Minibinder variants against a Streptosporangiales DUF3168 domain-containing protein

The target was a DUF3168 domain-containing protein from Streptosporangiales: MPVAAARPHTDAVVSMGTSAGLLIGRGKPPEGAGWQGEPGASTFEAYVALFPMTGDVDADLGDPAHYFDYGCQFTCVAATQEGAEAVSDAIKATFVNAKLIIPGRASYRGQLQVDRPASRDDRTAPPLHYAVLQITWRTQPA

The starting binder, and first reference, was: SKNLTEAQMRRIAREILGSHRRYAKAAGGPDATVEEYMLTPMFKASMSAMMRENGITLDDAREIVARYQQ

None of these binders was made or assayed; all structures and binding effects are predictions.

The first candidate put lysine in place of Ala26 and histidine in place of Ala45. These alanines had rested against the target's Gly32 and Gly83, respectively. Predicted binding was far weaker, with no reliable placement of the binder. An alanine facing glycine lets two backbones approach closely, so either larger side chain may have forced them apart.

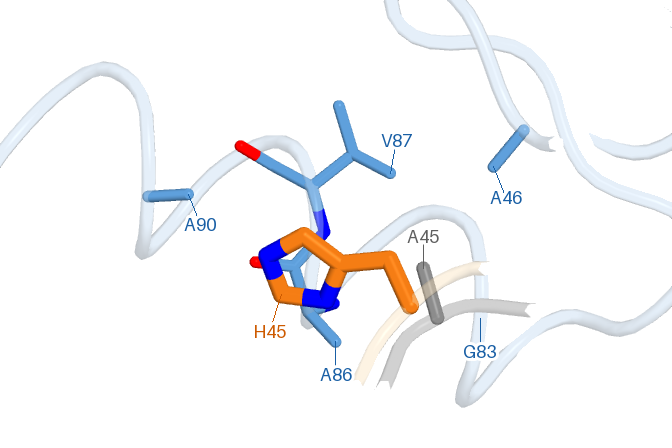
Histidine (orange) in place of Ala45 (gray), with target residues in blue, including Gly83, Ala86 and Val87. Here and below, any dashes link polar atoms that lie close in one sampled model; some don't hold up in repeat predictions, and the text doesn't count them.

Next came glutamate in place of Gln8, which had no lasting target contact, and glycine in place of Ala49, which grazed the target's Thr80. Predicted binding was essentially unchanged, and the reference stayed. Neither new residue engaged the target, suggesting that both positions contributed little.

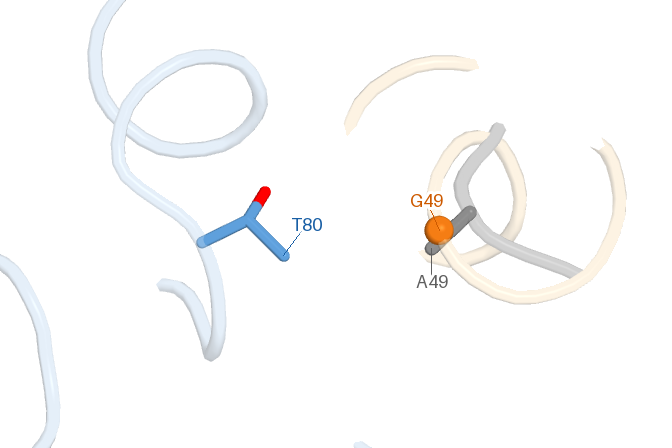
Glycine in place of Ala49, beside target Thr80.

Histidine in place of Met47 altered a third-helix residue that lightly touched the target's Thr43 and Glu45. The mutation was predicted to stabilize the complex and was kept. The histidine settled against Thr43, while the binder gained hydrogen bonds from Ser46 to the backbone of target Phe44 and from Ser48 to target Glu82. The compact ring may have seated this helix better than flexible methionine.

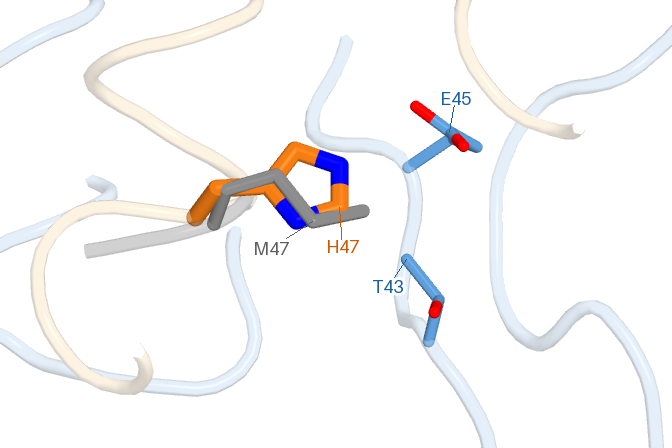
Histidine in place of Met47, with target Thr43 and Glu45.

The following candidate carried arginine in place of Ser1, which had no steady partner, and isoleucine in place of Ser48, which hydrogen-bonded to target Glu82. Predicted binding was stronger, making this the reference. Arg1 stayed free, while Ile48 brushed the target's Thr80, Glu82 and Gly83. Hydrogen bonds also formed from binder Tyr23 to the backbone of target Gly21 and from binder Ser46 to target Glu45. Its location made isoleucine the likelier contributor, though neither mutation was tried alone.

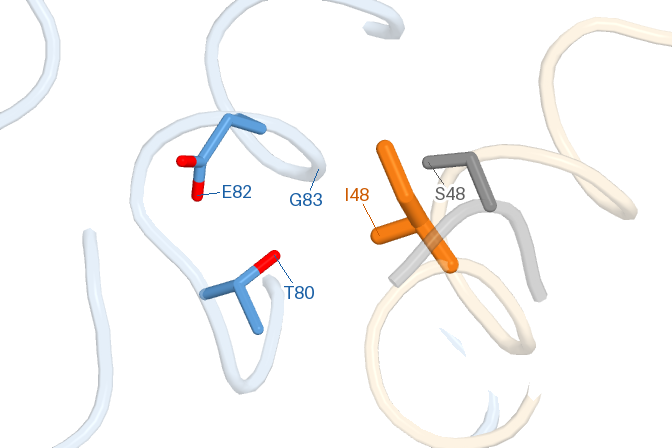
Isoleucine in place of Ser48, near target Thr80, Glu82 and Gly83.

Leucine in place of Arg22 was paired with threonine in place of Ala27. The arginine had formed a salt bridge with target Glu45 and a hydrogen bond with target Gln36; the alanine just reached target Thr18. The pair was predicted to destabilize the complex greatly. The binder adopted a different pose, with Leu22 against target residues including Phe51, Thr75 and Tyr130, and Thr27 unengaged. Losing the arginine's polar contacts plausibly removed an anchor.

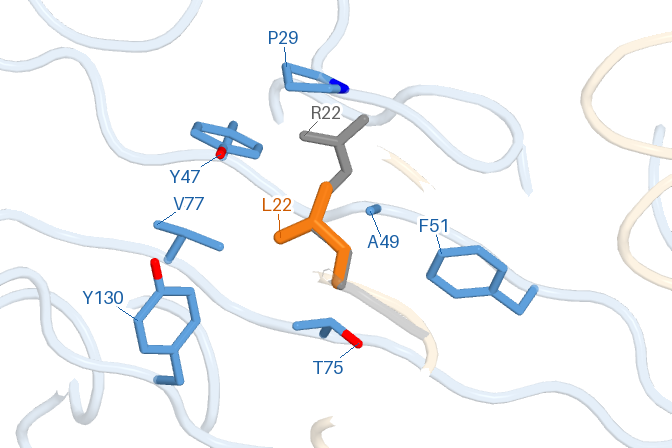
Leucine in place of Arg22, with the earlier binder overlaid, near target Phe51, Thr75 and Tyr130.

Another candidate had histidine in place of Glu15, which skimmed target Thr43, and glutamine in place of Tyr23, which lay against target Gly21 and hydrogen-bonded to its backbone. Predicted binding was much weaker. Gln23 kept that bond and His15 made one to Thr43, but binder Met42 lost some packing and Ser46 lost its bond to target Glu45. The ring at position 23 may have supported the surrounding interface.

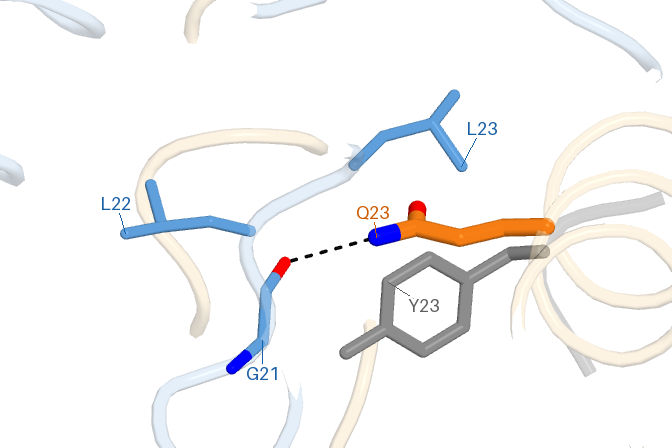
Glutamine in place of Tyr23, with target Gly21, Leu22 and Leu23.

Histidine in place of Tyr23, the same partner of target Gly21, came with alanine in place of Gly29, a loop residue without steady target contact. Predicted binding strengthened, and both mutations entered the reference. His23 retained the backbone bond, leaned on target Leu23 and added a hydrogen bond to target Glu45, although binder Met42 and Lys44 lost some packing. A ring with two nitrogens seemed suited to bridging these polar partners, but Ala29 could also have helped.

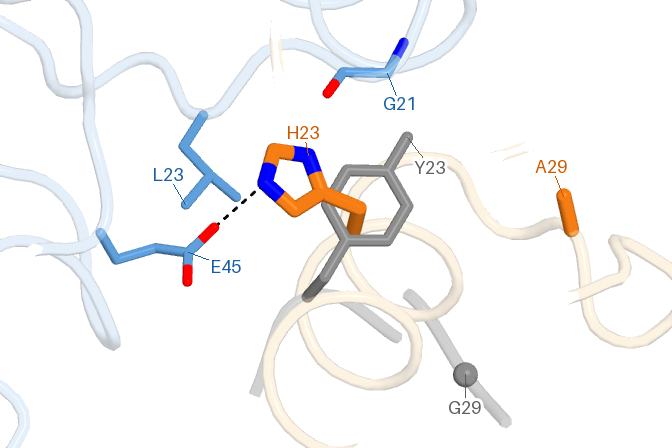
Histidine in place of Tyr23 and alanine in place of Gly29, with target Gly21, Leu23 and Glu45.

Tyrosine then went in place of Arg11, which hydrogen-bonded to the backbone of target Ala41, and aspartate in place of His23, which linked the target's Gly21, Leu23 and Glu45. These mutations were predicted to destabilize the complex severely, and no dependable pose emerged. Aspartate would bring negative charge toward Glu45, and losing the arginine's bond may have added to the cost.

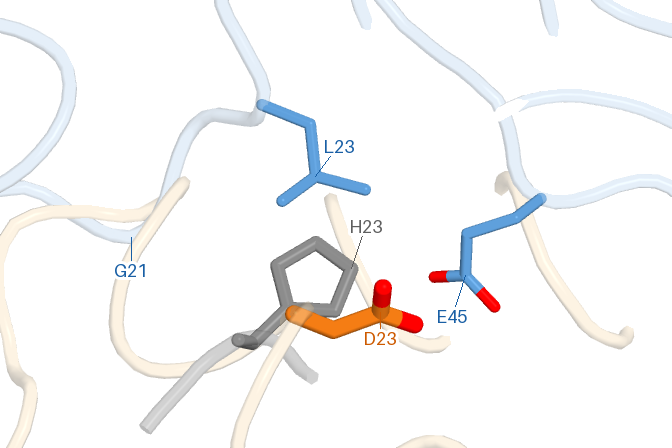
Aspartate in place of His23, overlaid on the reference pose with target Gly21, Leu23 and Glu45.

Leucine in place of Ala26 and phenylalanine in place of Tyr37 changed two marginal contacts, the alanine's with target Thr18 and Leu23 and the tyrosine's with target Glu45. Predicted binding fell sharply. Leu26 pressed against Leu23, Phe37 had no steady partner, and binder Ser46 lost its hold on Glu45. Either the added bulk or the missing hydroxyl could have disturbed the network around that glutamate.

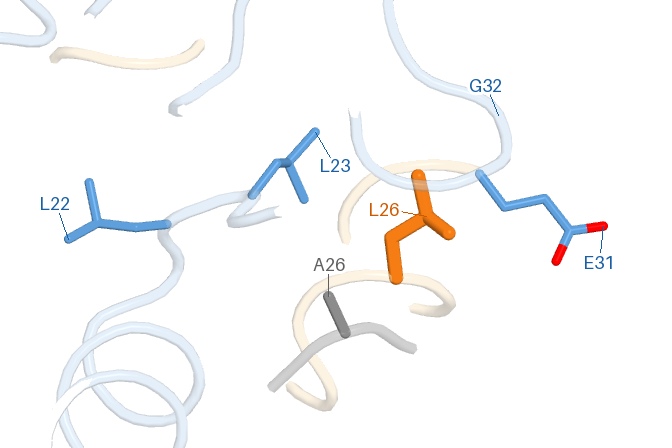
Leucine in place of Ala26, near target Leu23 and Gly32.

Threonine in place of Arg22 was tried alone. In this reference, the arginine touched the target's Gly32 and Gln36 and paired with its Glu45. Predicted binding was weaker. Threonine still hydrogen-bonded to Gln36 and touched Glu45, but could not form the salt bridge, which pointed to the value of a long, positively charged side chain here.

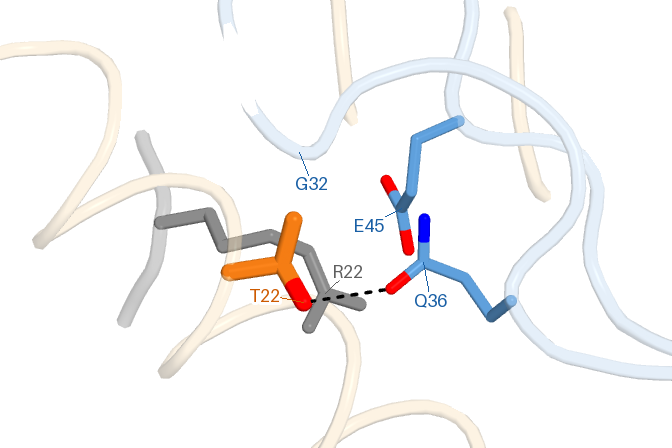
Threonine in place of Arg22, with target Gly32, Gln36 and Glu45.

The next candidate combined asparagine in place of Tyr37, at the edge of target Glu45, with alanine in place of Pro41, which sat on the target's Ala86 and Ala90. It was predicted to bind far more weakly, and its position on the target was uncertain. Proline may have both shaped the start of the third helix and covered that nonpolar patch, though the tyrosine's loss could also have mattered.

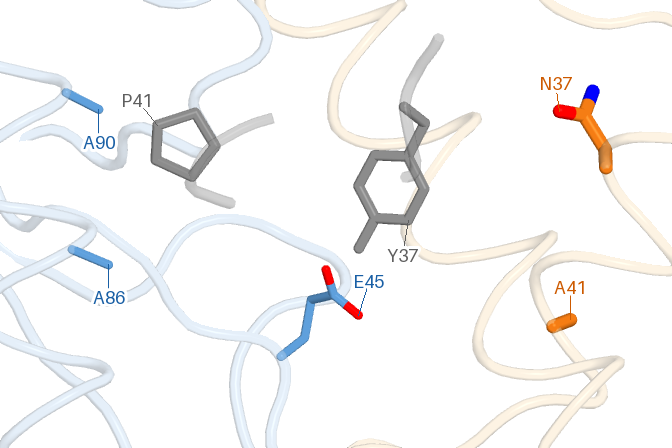
Alanine in place of Pro41 and asparagine in place of Tyr37, overlaid on the reference pose with target Glu45, Ala86 and Ala90.

Lysine in place of Arg11 and isoleucine in place of Pro41 changed the residues meeting the backbone of target Ala41 and the target's Ala86 and Ala90, respectively. Predicted binding was much weaker, with no trustworthy pose. Isoleucine is nonpolar but lacks proline's ring, and lysine is positive but shorter than arginine, so shape may have counted at either site.

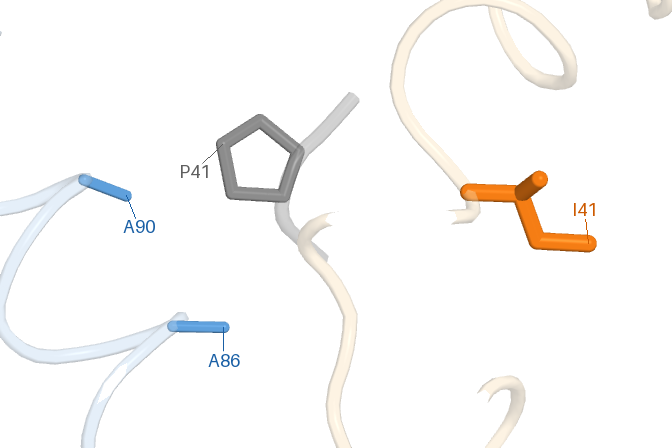
Isoleucine in place of Pro41, overlaid on the reference pose with target Ala86 and Ala90.

Glutamine in place of Ala27, which grazed target Thr18, was combined with glutamate in place of Asp60, which had no lasting target contact. A large destabilization was predicted, and the binder found no well-defined position. Crowding at position 27 seemed a likelier cause than the conservative change in the fourth helix.

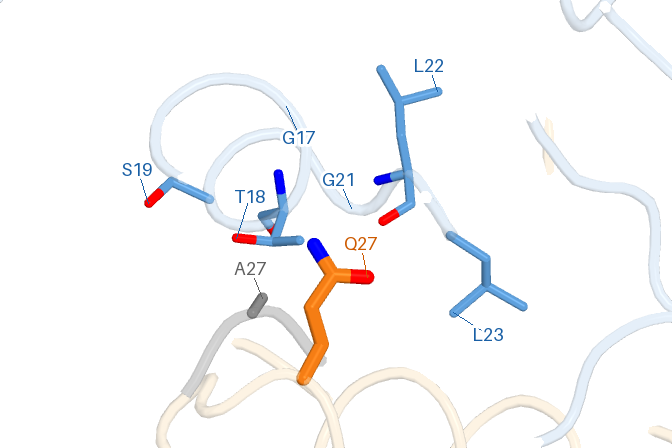
Glutamine in place of Ala27, overlaid on the reference pose near target Thr18, Gly21 and Leu23.

Glutamate in place of Ala26 came with leucine in place of Ala45. The former alanine bordered target Thr18 and Leu23, and the latter lay against target Gly83. Predicted binding dropped steeply, leaving no credible pose. As with lysine and histidine at these positions, there was probably too little room at one or both.

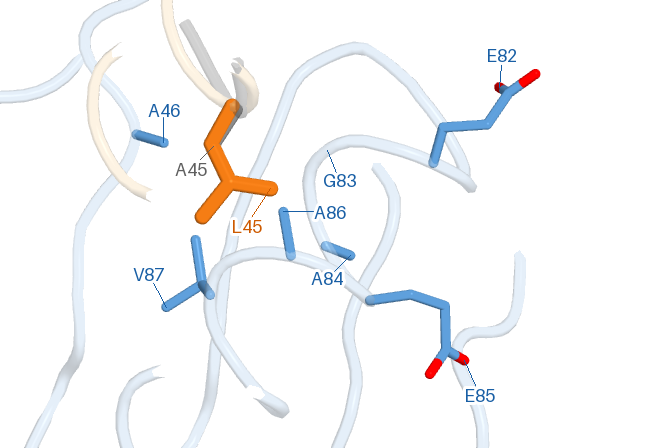
Leucine in place of Ala45, overlaid on the reference pose near target Gly83, Ala86 and Val87.

Tyrosine in place of Ala27, the light contact with target Thr18, was a single mutation. It was predicted to destabilize the complex. The ring lay against the target's Thr18 and Leu23, but binder His23 lost its hydrogen bond to target Gly21, and Ser46 its bond to target Glu45. The extra packing apparently displaced more valuable contacts.

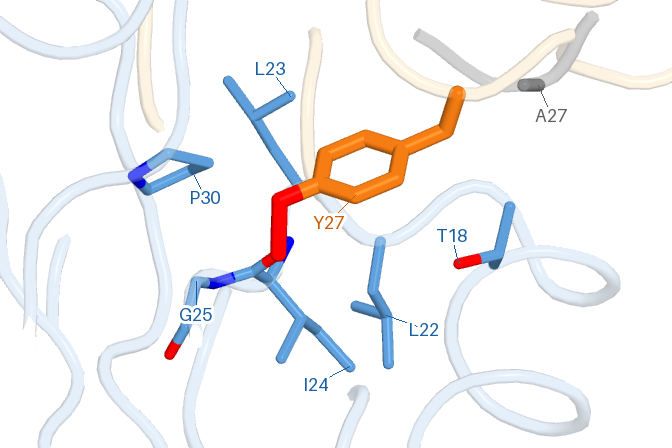
Tyrosine in place of Ala27, with the earlier binder overlaid, near target Thr18 and Leu23.

Tyrosine in place of Ala27 was then joined by leucine in place of Ser46, which had hydrogen-bonded to the target's Glu45 and Ala46 backbone. Predicted binding was far weaker than the reference's, and no convincing arrangement appeared. Since tyrosine alone had cost less, leucine probably added harm by putting nonpolar bulk into a tight polar site.

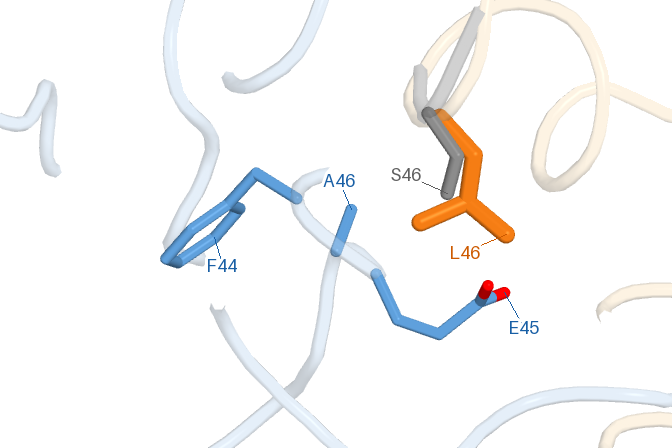
Leucine in place of Ser46, overlaid on the reference pose with target Phe44, Glu45 and Ala46.

Aspartate in place of Ser46 changed only that partner of target Glu45 and Ala46. Predicted binding weakened. The backbone bond to Ala46 survived, but the bond to Glu45 gave way to two neighboring negative charges, which likely repelled each other.

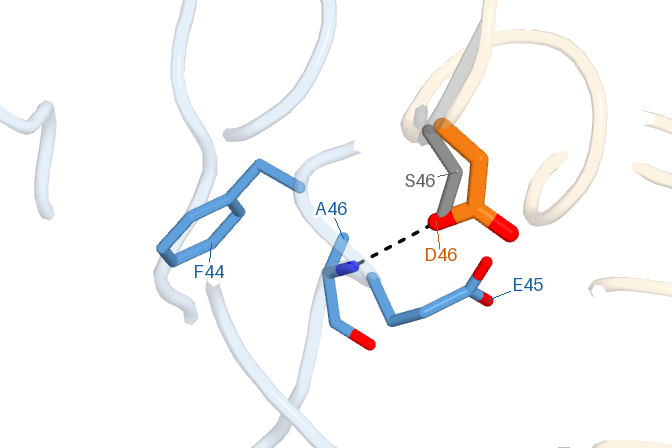
Aspartate in place of Ser46, with target Phe44, Glu45 and Ala46.

The best design overall carried Arg1, His23, Ala29, His47 and Ile48, and had a confidently modelled interface with far stronger predicted binding than the start: RKNLTEAQMRRIAREILGSHRRHAKAAGAPDATVEEYMLTPMFKASHIAMMRENGITLDDAREIVARYQQ

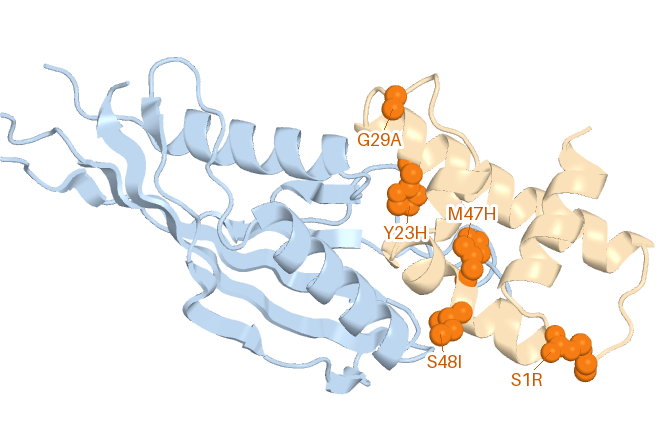
The whole final complex, with the target pale blue, the binder pale orange and side chains differing from the start as orange spheres.

The predictions favored a binder that surrounded target Glu45 with hydrogen-bond donors and positive charge: Ser19, a long cationic Arg22, a polar ring at His23 and a small hydroxyl at Ser46. Alongside these, binder Pro41 covered the target's Ala86 and Ala90, Met42 lay against its Leu22, Ala46 and Val87, and Ala45 fitted against its Gly83. Binder Arg11, Glu15 and Arg52 added polar links to target Ala41, Thr43 and Glu82, respectively. Histidine was favored at binder position 47, as was isoleucine at 48, less certainly.

The predictions argued against acidic residues facing target Glu45, replacing binder Arg22, and enlarging binder Ala27. Judging from paired mutations only, they also favored keeping Pro41 and leaving Ala26 and Ala45 small. This target appeared to want a close fit with the polar network around its Glu45 intact.